# A minibinder interface with Si:dkey-240h12.4

The starting design is a 69-residue minibinder whose two helices, joined by an acidic loop, lie against Si:dkey-240h12.4 from Ovalentaria. All structures and binding effects described here are computed, not measured.

Target sequence (possibly a single domain): HWAGKFLKIRKTACSRLGLDRTSVEREVEILQVLHHPNIVTLKDVFESRSEVVLILELVSGGELFDFIAEKENLLECEAIEFLKQILEGLKFMHSNNIAHFDLKPENIMLSDKASPHLNVKLIDFGLAHRFCPGEEYRTTSGTPQYIGDGSTHV

Starting design: VDIIKRLFELALDFIKEIIENIKEIIDDDDDDDDDDDDIEEKILMYEYFIQDVFIIASIFKEALEKKKQ

Co-folded model of the target and the binder:
């Protein structure tokens, strides 16, 4: 069960469409390091001049926090189990010096809603970065340094 | 009710691990430049982990408020 994520690559430095190839390469490199039950798995990458396709683990159970909000009889032990899974994913990626930088309800998903054991997956590492001493790049959740109209093509 | 408190309790073990790693680096201070980079790296790990825990707490609170409606 696999899903394709299509990332368009900017064809010229002047184009405002698509992504810089360096940022796509960063997402791939990060996903290749992160092998954990609570983090989406990258299986394969297909690349052309204008597009990169990531073949990812299928995550079809919907947003965890919508499930929690809609569940009629949420037990405390169920909530704690979900919290444990999220924390295990976070601990693993931070131990690998990787910050997600885009944690929000849309990126915390259930693997499969029909499974008797509900597994939580962190997804979408498009804003993730390795944190290193002396790095100039710094962001808070949802606010990368290259956000919005501040971007200019070289 | 106290699910947010439980979140921070669960996170505490990793926070303690980060702090112990920093203590080990400080105890081995022989004026090695690598030690400064290692310490900064662990401080960044601590800061980003704490930020993520607060984000999760905020998201969870919002989901629980929706249940009350």
């Amino acid at each position: 069960h696999w899903a394709g994520k299509f990332l368009k690559i900017r064809k010229t430095a002047c184009s405002r469409l698509g992504l810089d190839r360096t940022s796509v390469e960063r997402e791939v490199e990060i996903l290749q390091v992160l092998h954990h039950p609570n983090i989406v798995t990258l299986k394969d990458v297909f690349e052309s001049r204008s597009e990169v396709v990531l073949i990812l683990e299928l995550v079809s159970g919907g947003e965890l926090f919508d499930f929690i909000a809609e569940k009629e009889n949420l037990l405390e032990c169920e909530a704690i189990e979900f919290l444990k899974q999220i924390l295990e994913g976070l601990k693993f990626m931070h131990s690998n010096n990787i910050a997600h930088f885009d944690l929000k309800p849309e990126n915390i998903m259930l693997s499969d809603k029909a499974s008797p054991h509900l597994n939580v997956k962190l997804i979408d590492f498009g804003l993730a970065h390795r944190f290193c001493p002396g790095e100039e790049y710094r962001t808070t959740s949802g606010t990368p340094q290259y956000i919005g109209d501040g971007s200019t093509h070289v | 009710v106290d699910i947010i408190k439980r979140l921070f309790e669960l996170a505490l073990d990793f926070i303690k691990e980060i702090i112990e790693n920093i203590k080990e680096i400080i105890d081995d201070d022989d004026d090695d430049d690598d030690d400064d980079d290692d310490i900064e790296e662990k401080i960044l790990m601590y800061e980003y982990f704490i930020q993520d825990v607060f984000i999760i707490a905020s998201i969870f609170k919002e989901a629980l408020e929706k249940k009350k409606q």

Binder helix 1 follows the target helix spanning E76 to K91. Helix 2 runs from the target loop at F131 and P133, past H94 and L103, to F65 and I68. Each trial makes substitutions in the incumbent, the best design so far, and is compared with it.

## Contacts along both helices

Trial 1 is E41S+I56M+F60W. Binder E41 hydrogen-bonds to target N97 and touches P133, I56 meets target I86, and F60 sits among target F65, I68, A79 and L83. Predicted affinity is about unchanged, so the starting design stays. S41 keeps the hydrogen bond but loses P133, while M56 adds target F65 and I108, and W60 adds F82. Gains and losses may offset each other.

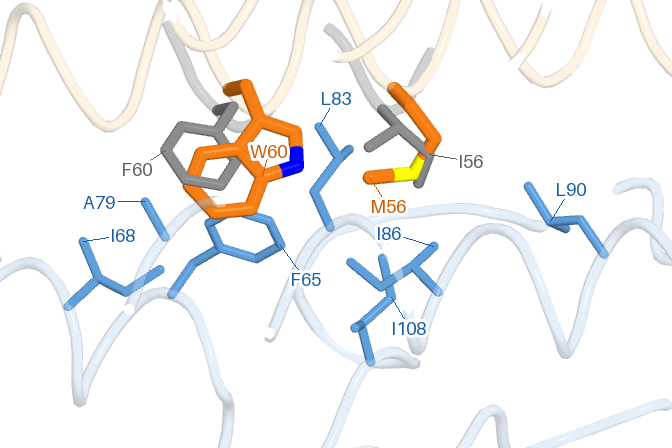
F60W and I56M near target F65, I68, L83 and I86, with old side chains gray, new ones orange and target residues blue. Throughout, dashed lines are the polar contacts of just the one model drawn; some don't hold up in repeat predictions, and the text doesn't count them.

Trial 2, L7Q+L10F+F14G, replaces helix 1 residues that cover target L83, K84, L87 and K91. The variant is a poorer predicted binder and is dropped. Q7 touches target I80 instead, and neither F10 nor G14 holds a steady contact. Lost hydrophobic cover and a helix-weakening glycine could both contribute.

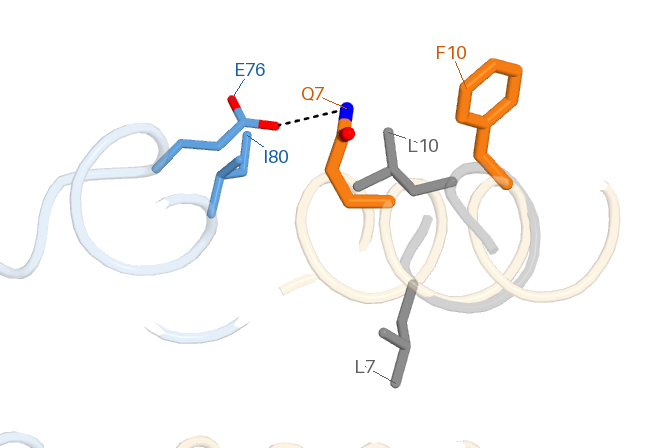
L7Q and L10F near target E76 and I80, with the old binder laid onto the new pose.

Trial 3, M45V, shortens a side chain lying against target H94, S95 and F131. It is predicted to be tolerated, without displacing the incumbent. Valine retains H94 and F131, suggesting that the S95 contact is dispensable.

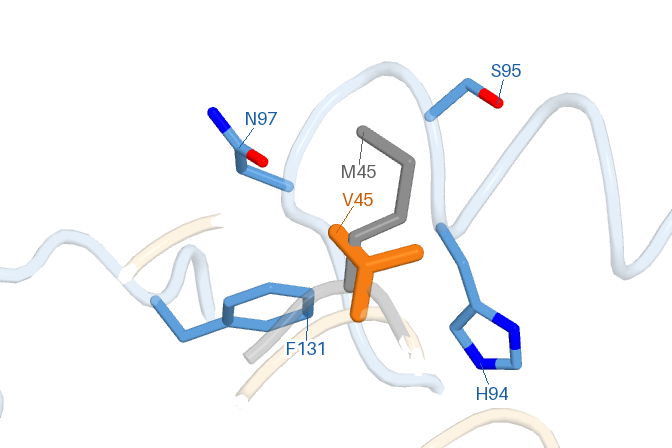
M45V beside target H94, S95, N97 and F131.

## The face around target H94 and L103

Trial 4 is D52T+I55F+I56L. Binder D52 hydrogen-bonds to target H94 and touches L90 and L103; I55 also meets L103, and I56 meets I86. The predicted loss is large, and the incumbent stands. No reliable binding arrangement emerges, leaving a lost hydrogen bond and crowding as possible causes.

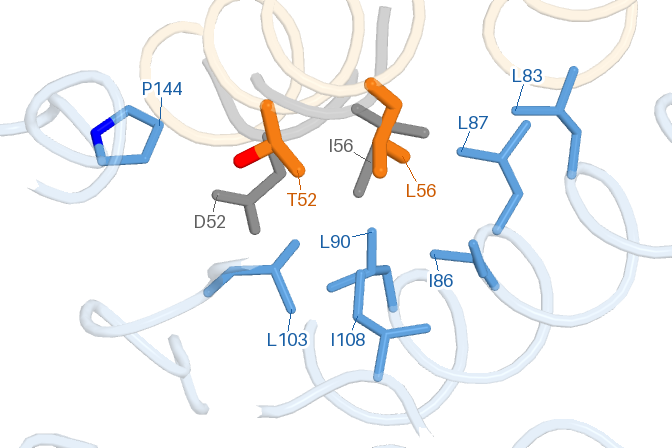
I56L and D52T among target I86, L87, L90 and L103.

Trial 5, D52I, changes only that aspartate, the partner of target H94. The variant comes out far behind in the prediction and is discarded. Its placement is again uncertain. Despite the neighboring leucines, this site appears to need a polar group that can accept a hydrogen bond from the histidine.

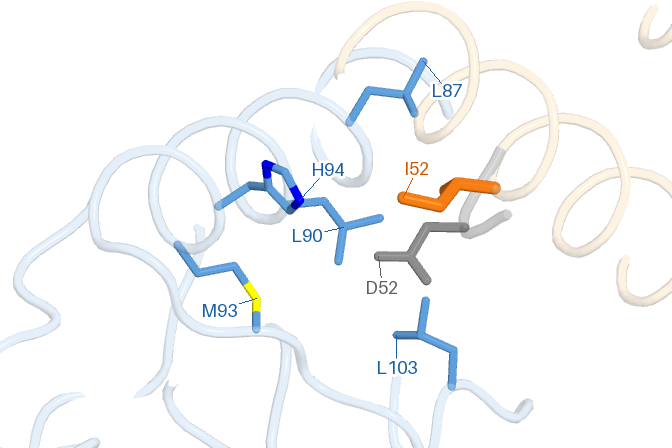
D52I near target L90, H94 and L103.

Trial 6 is L7H+F49Y+F60L. Binder L7 touches target L83 and L87, F49 lies among target L87, L90, K91 and H94, and F60 occupies the patch by target F65. Predicted affinity is much lower, so none is kept. Without a dependable model of the complex, the cause cannot be assigned, though two hydrophobic contacts turn more polar and another shrinks.

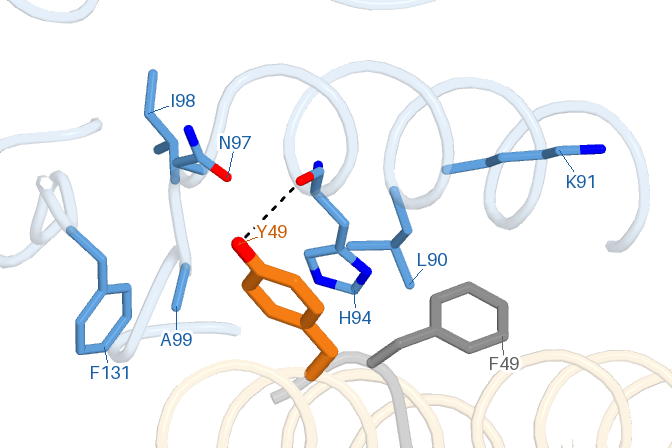
F49Y near target L90, K91 and H94.

## Helix 1 and the target's F131 loop

Trial 7, L44M, alters a residue resting against target F131. The prediction is essentially level, and the incumbent remains. Methionine keeps F131 and reaches C132, apparently serving as an equivalent hydrophobic contact.

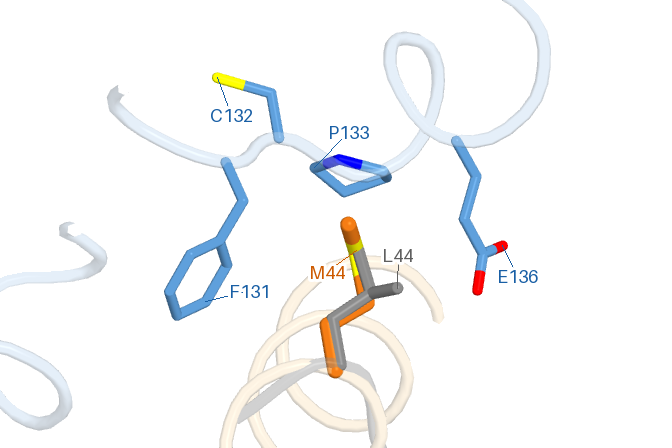
L44M beside target F131, C132 and P133.

Trial 8, A11K, replaces a small residue facing target L87. It is predicted to be damaging and is not retained. K11 finds no stable partner, and binder L7 loses target L87. A long, charged side chain probably fits poorly where the helices approach closely.

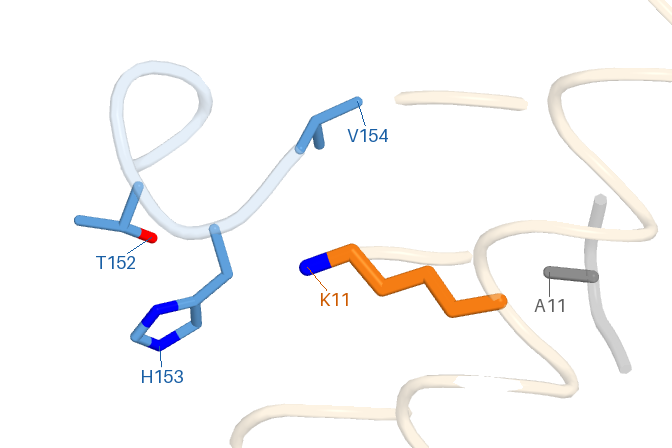
A11K and target T152, H153 and V154, with the old binder laid onto the new pose.

Trial 9, I3Y+L7W+L10W, puts aromatics in place of residues touching target A79, L83, K84 and L87. It comes out behind in the prediction, leaving the incumbent in place. Y3 meets target E76, and both tryptophans contact only L83. The bulky rings may keep helix 1 from settling along the target.

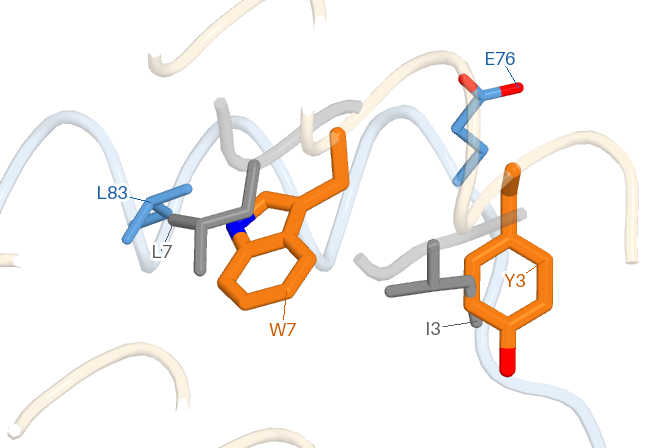
I3Y and L7W near target E76 and L83, with the old binder laid onto the new pose.

Trial 10 is A11P+Y48F+I55M. Binder A11 faces target L87, Y48 lies against target A99, F101 and F131, and I55 meets target L103. The result is a predicted loss, and the set is dropped. F48 and M55 keep their partners and add target Y137 and Y146, respectively. However, the binder shifts: P11 only grazes target E76, which now has the like-charged binder D13 nearby. Proline distorting helix 1 is a plausible but unisolated cause.

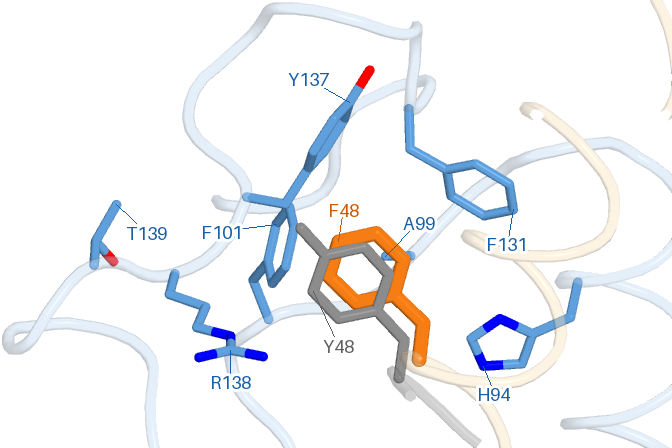
Y48F among target A99, F101, F131 and Y137.

Trial 11, E41L, replaces the glutamate that hydrogen-bonds to target N97 and touches P133. Predicted affinity is higher, and this variant becomes the incumbent. Leucine contacts target N97, F131, C132 and P133. Covering this largely nonpolar patch seems to outweigh the hydrogen bonds lost here and between binder E40 and target G134.

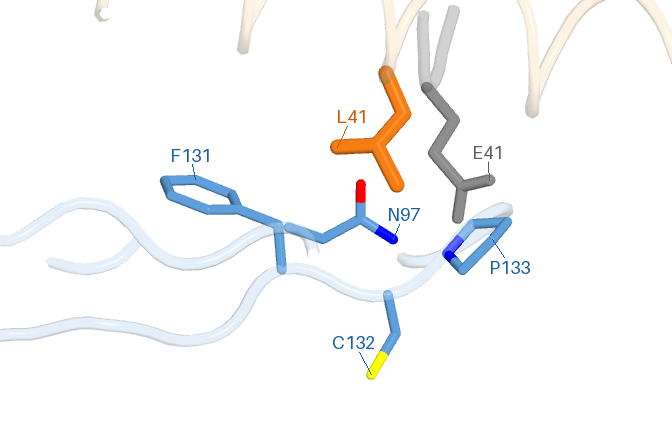
E41L against target N97, F131, C132 and P133.

## The target helix from L87 to H94

Trial 12 is Y48F+F49N+A63S. Binder Y48 adjoins target A99, F101 and F131, F49 covers target L87, L90 and H94, and A63 touches target F65. The variant is a far poorer predicted binder and is set aside. It cannot be placed with confidence. Losing the ring at position 49 is a likely contributor, although it is not tested alone.

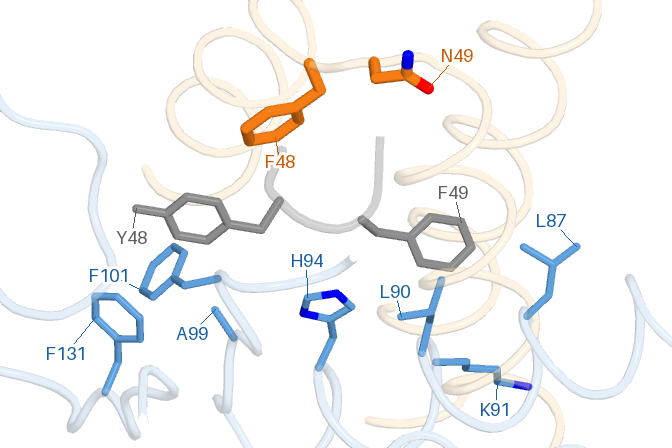
Y48F and F49N near target L90, H94, F101 and F131, with the variant laid onto the earlier design's pose.

Trial 13, F49Y, adds a hydroxyl to the ring covering target L87, L90 and H94. Predicted affinity hardly moves, and the incumbent is unchanged. Y49 contacts target L90, K91 and H94 and hydrogen-bonds to the L87 backbone. Either ring seems adequate, which points toward L7H or F60L in trial 6, although the backgrounds differ.

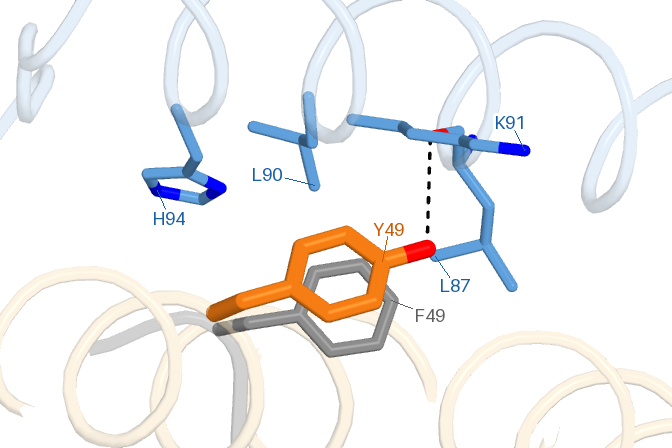
F49Y among target L87, L90, K91 and H94.

Trial 14 is E17P+D37G+D52Q. In the incumbent, E17 forms a salt bridge with target K91, D37 touches target P133 and G134, and D52 bonds to target H94. The combination is predicted to be damaging and is not carried forward. P17 has no lasting contact, G37 merely brushes target Y137, and Q52 retains only L103. Glutamine may be too long to reproduce the aspartate's bond, but the other substitutions also remove contacts and disfavor helices.

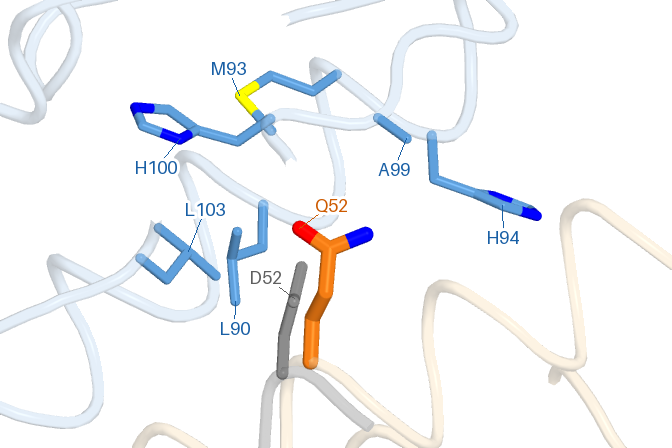
D52Q near target L90, H94 and L103.

## The target's F65 patch and outlying contacts

Trial 15 is L10I+L44F+I59M. Binder L10 now only skims target I80, L83, K84 and L87; L44 meets target F131, and I59 touches target F65, K104 and P105. The variant comes out ahead in the prediction and becomes the incumbent. I10 settles against target I80 and L83, F44 adds target R138, and M59 extends to target L103 and I108. Fuller packing probably explains the gain, though no single substitution can be credited.

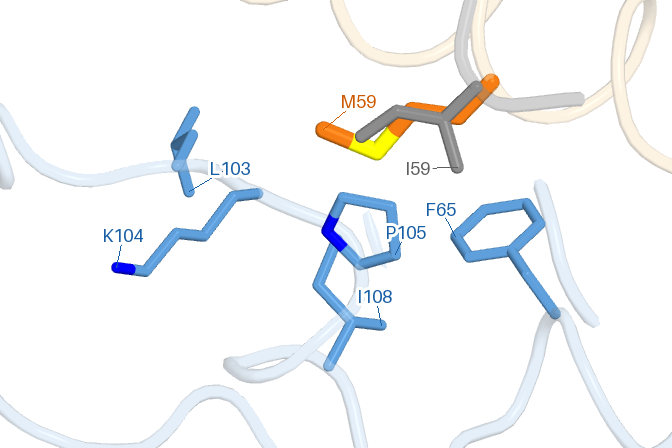
I59M among target F65, L103, K104, P105 and I108.

Trial 16 is D31N+V53I+A63V. Binder D31 lies in the loop without a steady target contact, V53 touches target L87, and A63 meets target F65 and I68. The set is predicted to be advantageous and is adopted. N31 remains unengaged, I53 keeps L87, and V63 adds target A69, while the salt bridge from binder E17 to target K91, lost in trial 15, returns. Slightly larger hydrophobic residues may fill the interface better, but their contributions are not separated.

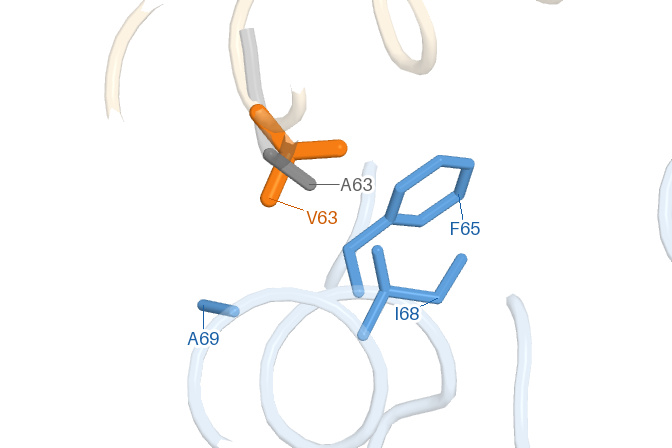
A63V beside target F65, I68 and A69.

## The whole interface

The best design is the trial 16 variant, carrying L10I+D31N+E41L+L44F+V53I+I59M+A63V. It is a far better predicted binder than the start, with a confidently modelled interface.

Final design: VDIIKRLFEIALDFIKEIIENIKEIIDDDDNDDDDDDDIELKIFMYEYFIQDIFIIASMFKEVLEKKKQ

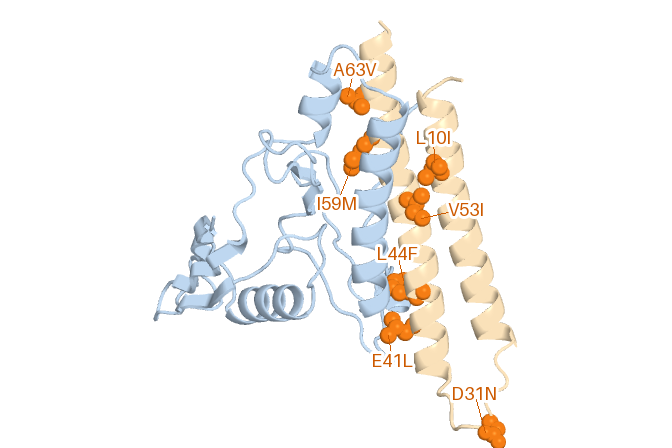
The final complex, with the target pale blue, the binder pale orange and side chains that differ from the start as orange spheres.

The predictions favor a mostly hydrophobic helix 2 with aspartate at binder position 52, hydrogen-bonded to target H94. Every variant replacing that aspartate falls behind. Nearby, they favor phenylalanine or tyrosine at 49, and the best design keeps Y48 against target A99 and F101. At the target's F131 loop, leucine is preferred to glutamate at binder 41, while 44 and 45 accept more than one hydrophobic side chain. Binder I53 and I56 cover target L87, and M59, F60 and V63 fill the F65 patch, although support for these comes from combined substitutions.

On helix 1, the predictions favor aliphatic residues at 7 and 10, alanine at 11 and retention of F14, flanked by salt bridges from binder R6 and E17 to target E76 and K91. They disfavor lysine at 11 and, less directly, bulky aromatics at 3, 7 and 10, polar replacements at 7, asparagine at 49, and proline or glycine within the helices.